# Tuning a Minibinder Against a DUF3467 Domain-Containing Protein

The surface this binder covers is a β-strand and its neighbouring loops on a DUF3467 domain-containing protein from Chloroflexota.

Target sequence: MPQANPQPTTQINIELPADLEAIYTNFAIITHSASEILIDCARMLPGAPKAKVQTRLVMTPLNAKLLLRALEDNLAKYEARFGEVRVPAETGFEAQDRTIGFKH

Starting minibinder, 93 residues: SLILKIVMMALKKITKQMVKYAAEKDATVFFDPTPWIKIYENSDEDVNQEELEQALKDLAEETKEYAKEEYGADVTVEGIKAGGEYNFIVSKN

Modelled complex:
Amino acid sequence: MPQANPQPTTQINIELPADLEAIYTNFAIITHSASEILIDCARMLPGAPKAKVQTRLVMTPLNAKLLLRALEDNLAKYEARFGEVRVPAETGFEAQDRTIGFKH
Amino acid sequence: SLILKIVMMALKKITKQMVKYAAEKDATVFFDPTPWIKIYENSDEDVNQEELEQALKDLAEETKEYAKEEYGADVTVEGIKAGGEYNFIVSKN
Repeated sequence: MPQANPQPTTQINIELPADLEAIYTNFAIITHSASEILIDCARMLPGAPKAKVQTRLVMTPLNAKLLLRALEDNLAKYEARFGEVRVPAETGFEAQDRTIGFKH
Repeated sequence: SLILKIVMMALKKITKQMVKYAAEKDATVFFDPTPWIKIYENSDEDVNQEELEQALKDLAEETKEYAKEEYGADVTVEGIKAGGEYNFIVSKN
């Protein structure tokens, strides 16, 4: 007979389903409740009568901070291979309040 | 430019929605207008990059004015240009 008690294992398997649909996101709304961070993702298209939020991610504030760090780390790897992704500073389309002599 | 004006009118409707979320829900809202800008860039009109950039800058200022007028809100509007890509981020101060 097979053994009655195989050793317990802690194994985490993450499957990428073959039919996983990617959601292209060019519009995102980030907000919060008292206990959760929400990220609502949408695809906005020219000529569409309106866009709908296609997915909502909900996470604890701690997990949102960890996700932010993970995204920053992976973007740094991206930039090392493909060049800097420029973010607006104090120039260009700046609509931020600019105080001469101060840094924000 | 007629096509640029049409594109900017569509973008203005979107930025008003961004302001609504920022003002009413204290949201931070990200939007990539590239598909609209490409309508202008792929049109039969000669593309004037300075006119496009000025129109986007004007839209950012109008968005701040709209937030103040309609919601009494001060918002930050950031624009991003990197290799022909443009993005808006709107959040309440």

The binder's first strand pairs with the target, its Thr28, Phe30 and Asp32 making backbone hydrogen bonds to target Ile30, Ala28 and Asn26, respectively. Its first helix covers target Phe27, Ile29 and Met44, and its second meets the target loop from Met44 to Pro46.

All structures and binding changes here are computed predictions, not laboratory measurements. Each trial makes one mutation in the parent sequence, the best binder so far.

## Trial 1: Phe30→Trp

What Phe30→Trp produces is tighter predicted binding. In the first strand, tryptophan keeps the backbone hydrogen bond to target Ala28 and the contacts with Asn26, Phe27 and Ala28, while its larger ring also reaches Thr25. Elsewhere, binder Phe88 meets target Phe93, so the gain need not arise locally. Trp30 is carried forward.

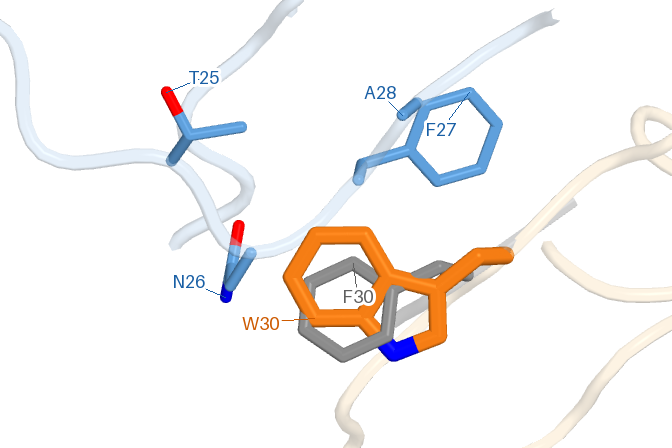
Phe30→Trp, with the old side chain gray, the new one orange, and target Thr25, Asn26, Phe27 and Ala28 blue. Here and below, any dashes link polar atoms that lie close in one sampled model; the text follows the consensus of the predictions, so the two can differ.

## Trial 2: Trp30→Met

Trp30→Met is expected to leave the binder holding the target about as tightly. Methionine retains the hydrogen bond and contact with target Ala28 but gives up Thr25, Asn26 and Phe27. The broad reach of tryptophan therefore seems dispensable, and these contacts alone do not explain its advantage over phenylalanine. Trp30 stays.

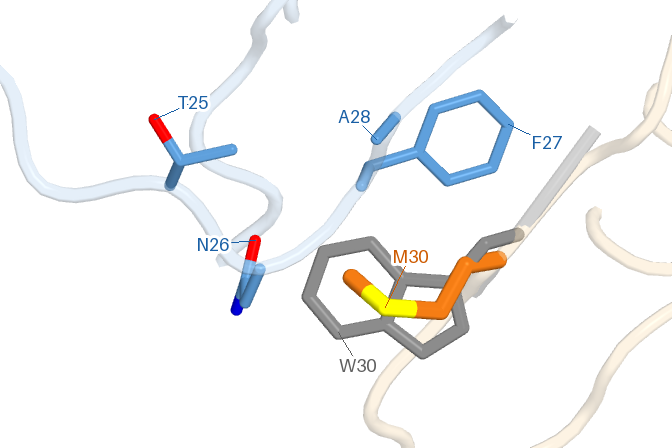
Trp30→Met beside target Thr25, Asn26, Phe27 and Ala28.

## Trial 3: Phe31→Gln

Phe31→Gln weakens predicted affinity for the target. Phenylalanine in the first strand bridges target Phe27 and Met44, whereas glutamine touches only Phe27. A polar amide is probably a poor substitute for a ring between these hydrophobic side chains. Phe31 is retained.

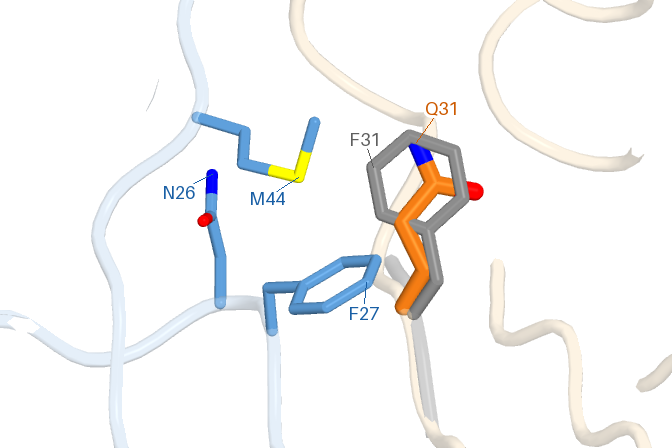
Phe31→Gln with target Asn26, Phe27 and Met44.

## Trial 4: Tyr21→Ile

Benchmarked against the parent sequence, the Tyr21→Ile variant ranks about equally for predicted binding. Tyrosine in the first helix rests on target Ile29, and isoleucine touches Phe27 as well. The binder shifts, bringing its Ile80 against target Pro88 while its Leu56, Lys57 and Phe88 leave target Phe93. Gains and losses may cancel, and Tyr21 stays.

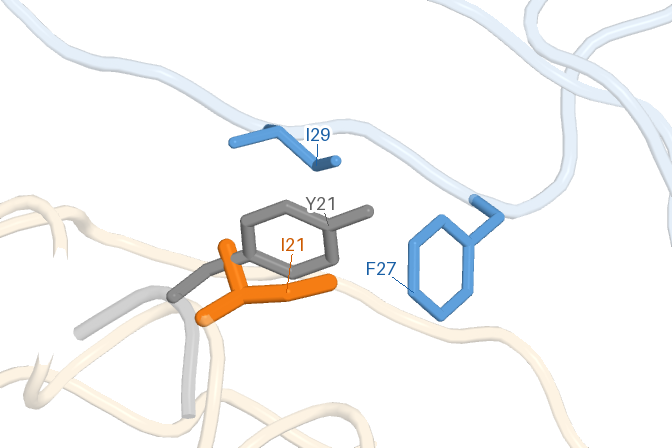
Tyr21→Ile near target Phe27 and Ile29.

## Trial 5: Phe31→Leu

With Phe31→Leu on the binder, modelled binding is essentially flat against the parent sequence. Unlike glutamine, leucine preserves contact with both target Phe27 and Met44, suggesting that a nonpolar side chain suffices in this background. As the binder repositions, its Lys81 and Asn87 meet target Pro88, and its Leu56 and Phe88 lose target Phe93. The mutation is not kept.

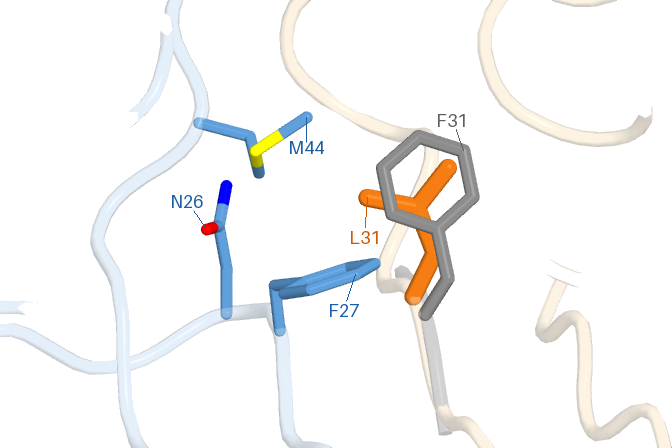
Phe31→Leu beside target Asn26, Phe27 and Met44.

## Trial 6: Ala60→Val

Ala60→Val, compared with the parent sequence, produces tighter computed binding. Alanine in the third helix touches target Ala95, while valine lies against Phe93 instead. Its branched side chain plausibly offers the aromatic ring more nonpolar surface. Binder Pro35 also gains contact with target Leu45. Val60 joins the parent sequence.

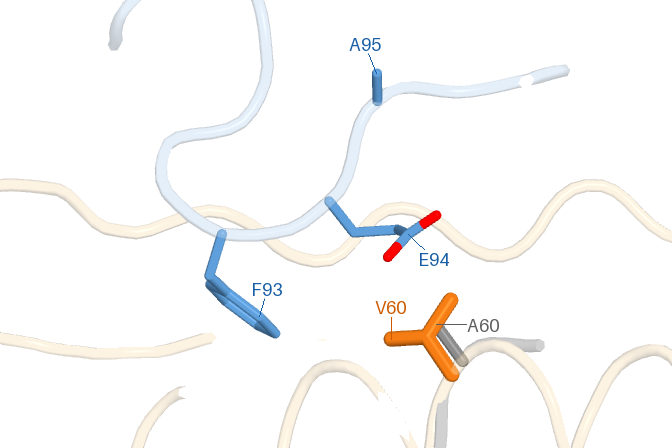
Ala60→Val with target Phe93, Glu94 and Ala95.

## Trial 7: Glu78→Thr

What Glu78→Thr yields is practically unaltered predicted binding. Glutamate in the second strand has no lasting target contact, whereas threonine touches target Glu90 and hydrogen-bonds to its backbone. Binder Glu53 gains target Phe93 and binder Ile80 gains target Pro88, but binder Phe88 loses Phe93. An added hydrogen bond need not bring a net benefit, perhaps because it replaces bonds to water. Glu78 stays.

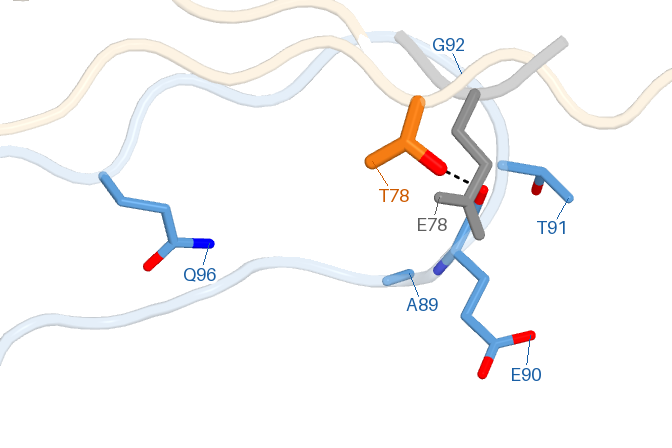
Glu78→Thr near target Ala89, Glu90, Thr91, Gly92 and Gln96.

## Trial 8: Tyr86→Arg

Tyr86→Arg is expected to leave the binder holding the target less tightly. Tyrosine in the third strand leans against target Phe93, but arginine finds no stable partner on the target. Binder Pro35 also loses target Leu45. Exchanging an aromatic contact for a flexible, charged chain is the likely cost. Tyr86 is retained.

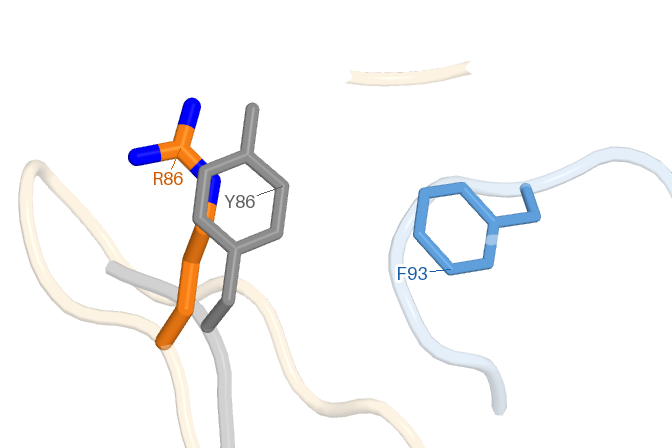
Tyr86→Arg with target Phe93.

## Trial 9: Ala82→Ser

Ala82→Ser improves predicted affinity for the target. Alanine in the second strand only grazes target Arg86, Val87 and Pro88. Serine hydrogen-bonds to the Arg86 backbone and settles against Pro88. Its hydroxyl appears to secure this loop while adding little bulk. Ser82 is carried forward.

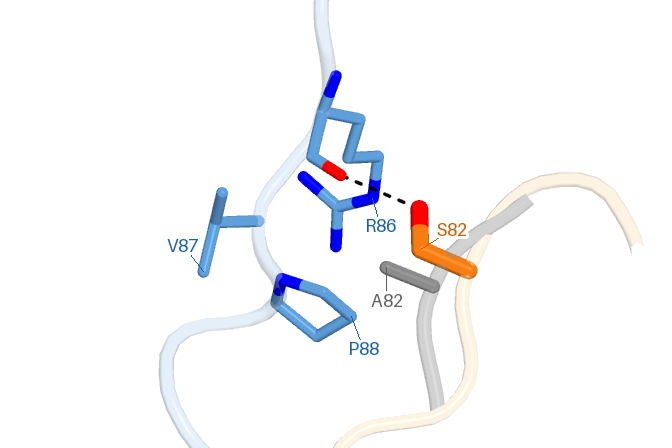
Ala82→Ser beside target Arg86, Val87 and Pro88.

## Trial 10: Asp32→Leu

Set against the parent sequence, the Asp32→Leu variant ranks far lower for predicted binding. Either residue at this first-strand position touches target Asn26 and makes the same backbone hydrogen bonds to it, so the contacts do not explain the drop. One possibility is that aspartate stabilizes the start of the binder's second helix, as short polar side chains often do. Asp32 stays.

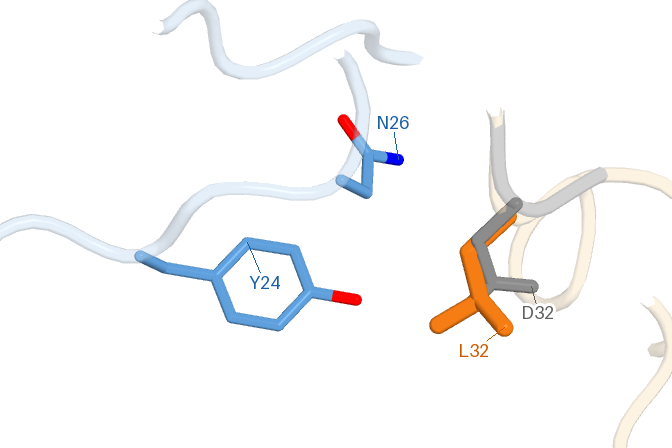
Asp32→Leu near target Tyr24 and Asn26.

## Trial 11: Ile80→Val

With Ile80→Val on the binder, modelled binding is down against the parent sequence. Isoleucine in the second strand brushes target Val87, Pro88, Thr91 and Phe93. Valine makes firmer contact with Pro88, but a backbone hydrogen bond from binder Asp32 to target Asn26 disappears. The longer side chain may fill the space beside the loop better. Ile80 is retained.

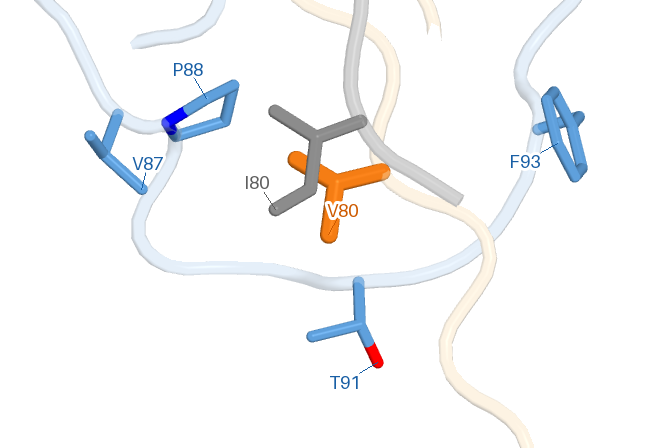
Ile80→Val with target Val87, Pro88, Thr91 and Phe93.

## Trial 12: Phe31→Leu

Phe31→Leu, in a parent sequence that now carries Val60 and Ser82, produces looser computed binding. Leucine again touches target Phe27 and Met44, and again the binder shifts. This time binder Leu56 and Lys57 leave target Phe93, and binder Asp32 loses a backbone hydrogen bond to target Asn26. The contrast with trial 5 suggests that tolerance for a smaller side chain depends on the rest of the interface. Phe31 stays.

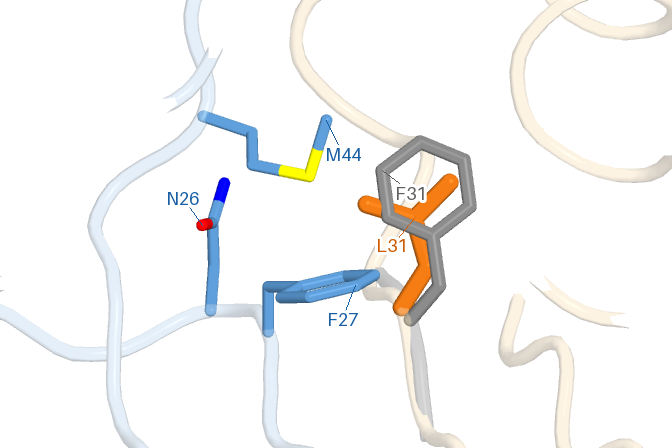
Phe31→Leu shown with target Asn26, Phe27 and Met44.

## Trial 13: Val77→Trp

What Val77→Trp produces is much weaker predicted binding. Neither residue at this second-strand position holds a steady contact with the target. Yet the binder moves, losing hydrogen bonds from its Asp32 to target Asn26 and its Ser82 to target Arg86, along with its Lys57 contact on target Phe93. The bulky ring probably disturbs the binder's own packing. Val77 is retained.

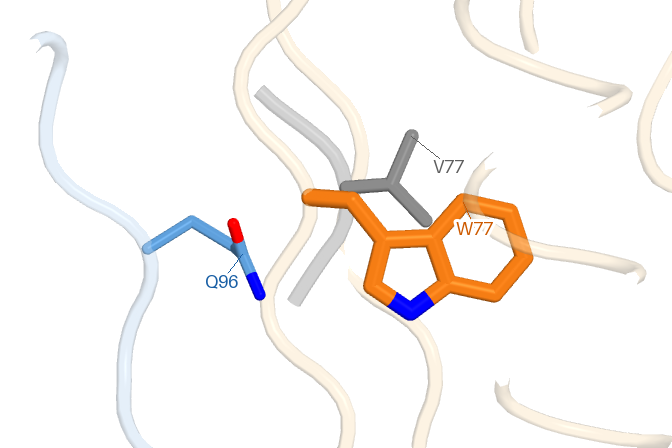
Val77→Trp with target Gln96.

## Trial 14: Leu56→Thr

Leu56→Thr is expected to loosen the binder's hold on the target. Leucine in the third helix reaches target Phe93, which the shorter, more polar threonine does not. Binder Phe88 also leaves that ring, and binder Ser82 loses its hydrogen bond to target Arg86. Leucine may therefore help seat the whole loop, and it stays.

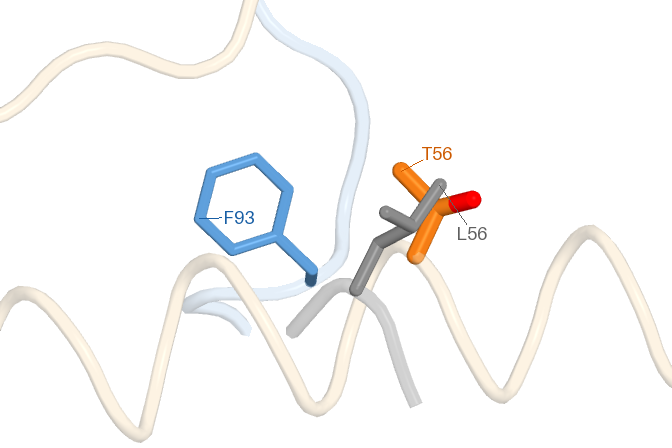
Leu56→Thr with target Phe93.

## Trial 15: Val29→Lys

Val29→Lys sharply weakens predicted affinity for the target. Both side chains extend from the first strand to target Phe27 and Ile29. Since the partners are unchanged, the likely penalty is chemical: lysine brings a charge into a hydrophobic patch, where it would be poorly solvated. Val29 is retained.

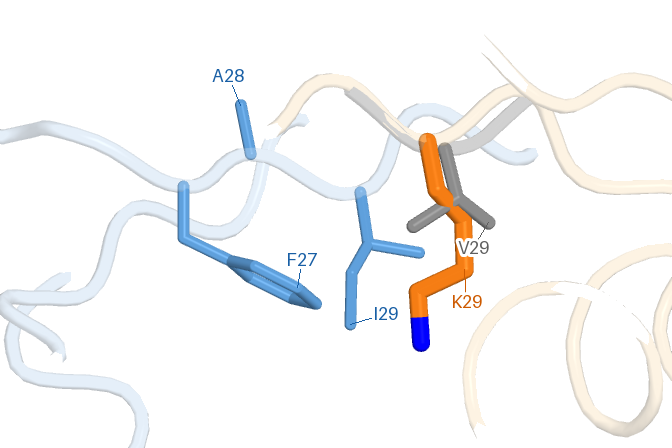
Val29→Lys beside target Phe27, Ala28 and Ile29.

## Trial 16: Ser82→Asp

Benchmarked against the parent sequence, the Ser82→Asp variant ranks lower for predicted binding. Aspartate touches target Arg86 and Pro88 but lacks the hydrogen bond to the Arg86 backbone, and binder Phe88 loses target Phe93. A carboxylate cannot donate a hydrogen bond as a hydroxyl can, and the nearby positive arginine apparently does not compensate. Ser82 stays.

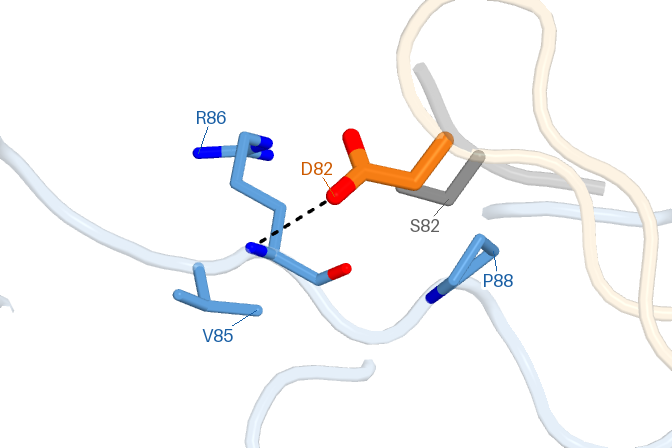
Ser82→Asp near target Val85, Arg86 and Pro88.

## Trial 17: Thr28→Val

With Thr28→Val on the binder, modelled binding is roughly level with the parent sequence. This first-strand position pairs with target Ile30 through a backbone hydrogen bond, which the similarly shaped valine preserves. The threonine hydroxyl seems to contribute little. The parent sequence keeps Thr28.

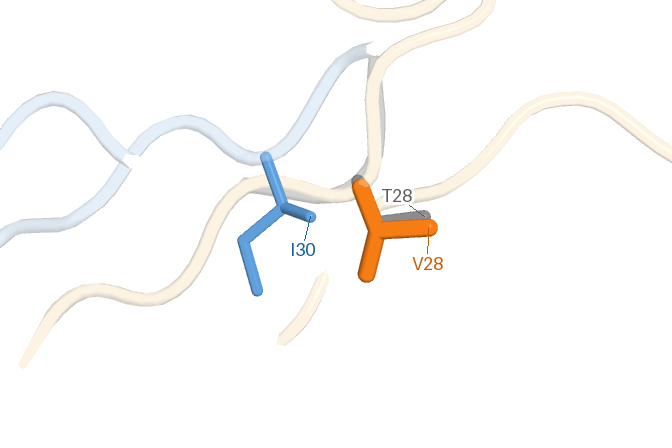
Thr28→Val beside target Ile30.

## Trial 18: Glu61→Asp

Glu61→Asp, compared with the parent sequence, produces about equivalent computed binding. Neither side chain in the third helix engages the target consistently, so shortening it while keeping the charge presumably leaves the interface undisturbed. Glu61 stays.

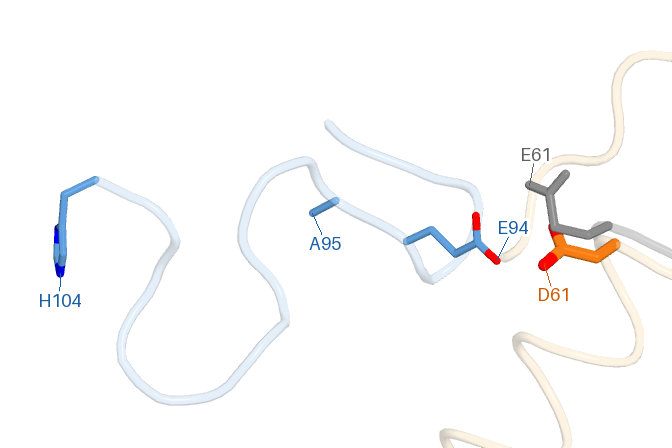
Glu61→Asp with target Glu94, Ala95 and His104.

## The resulting design

The best design combines Phe30→Trp, Ala60→Val and Ala82→Ser. It ranks far above the start for predicted binding, and its interface is modelled with confidence.

Final sequence: SLILKIVMMALKKITKQMVKYAAEKDATVWFDPTPWIKIYENSDEDVNQEELEQALKDLVEETKEYAKEEYGADVTVEGIKSGGEYNFIVSKN

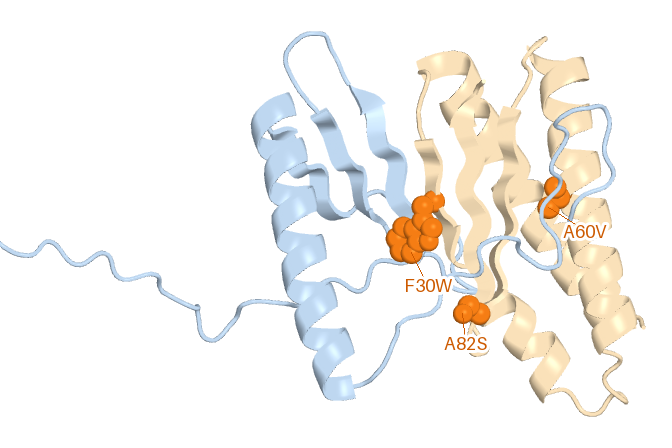
The whole final complex, with the target pale blue, the binder pale orange, and side chains that differ from the start as orange spheres.

## What this target wants from a binder

The predictions favor a binder strand paired with target Asn26 to Ile30, with hydrophobic side chains covering target Phe27, Ile29 and Met44. On the binder, that means valine at 29 and phenylalanine at 31, where leucine is tolerated only in an earlier background. Tryptophan or methionine serves at 30, and aspartate is strongly preferred to leucine at 32.

They also favor a hold on the target loop from Arg86 to Phe93. Binder Leu56, Val60 and Tyr86 give target Phe93 aliphatic and aromatic neighbours, binder Ile80 lies alongside the loop, and the small hydroxyl of binder Ser82 suits its backbone.

Binder positions 21, 28, 61 and 78 accept the substitutions tried without predicted benefit. The changes to avoid, according to the predictions, are a charge at 29, a polar side chain at 31, leucine at 32, shorter side chains at 56 or 80, bulk at 77, aspartate at 82 and arginine in place of the ring at 86.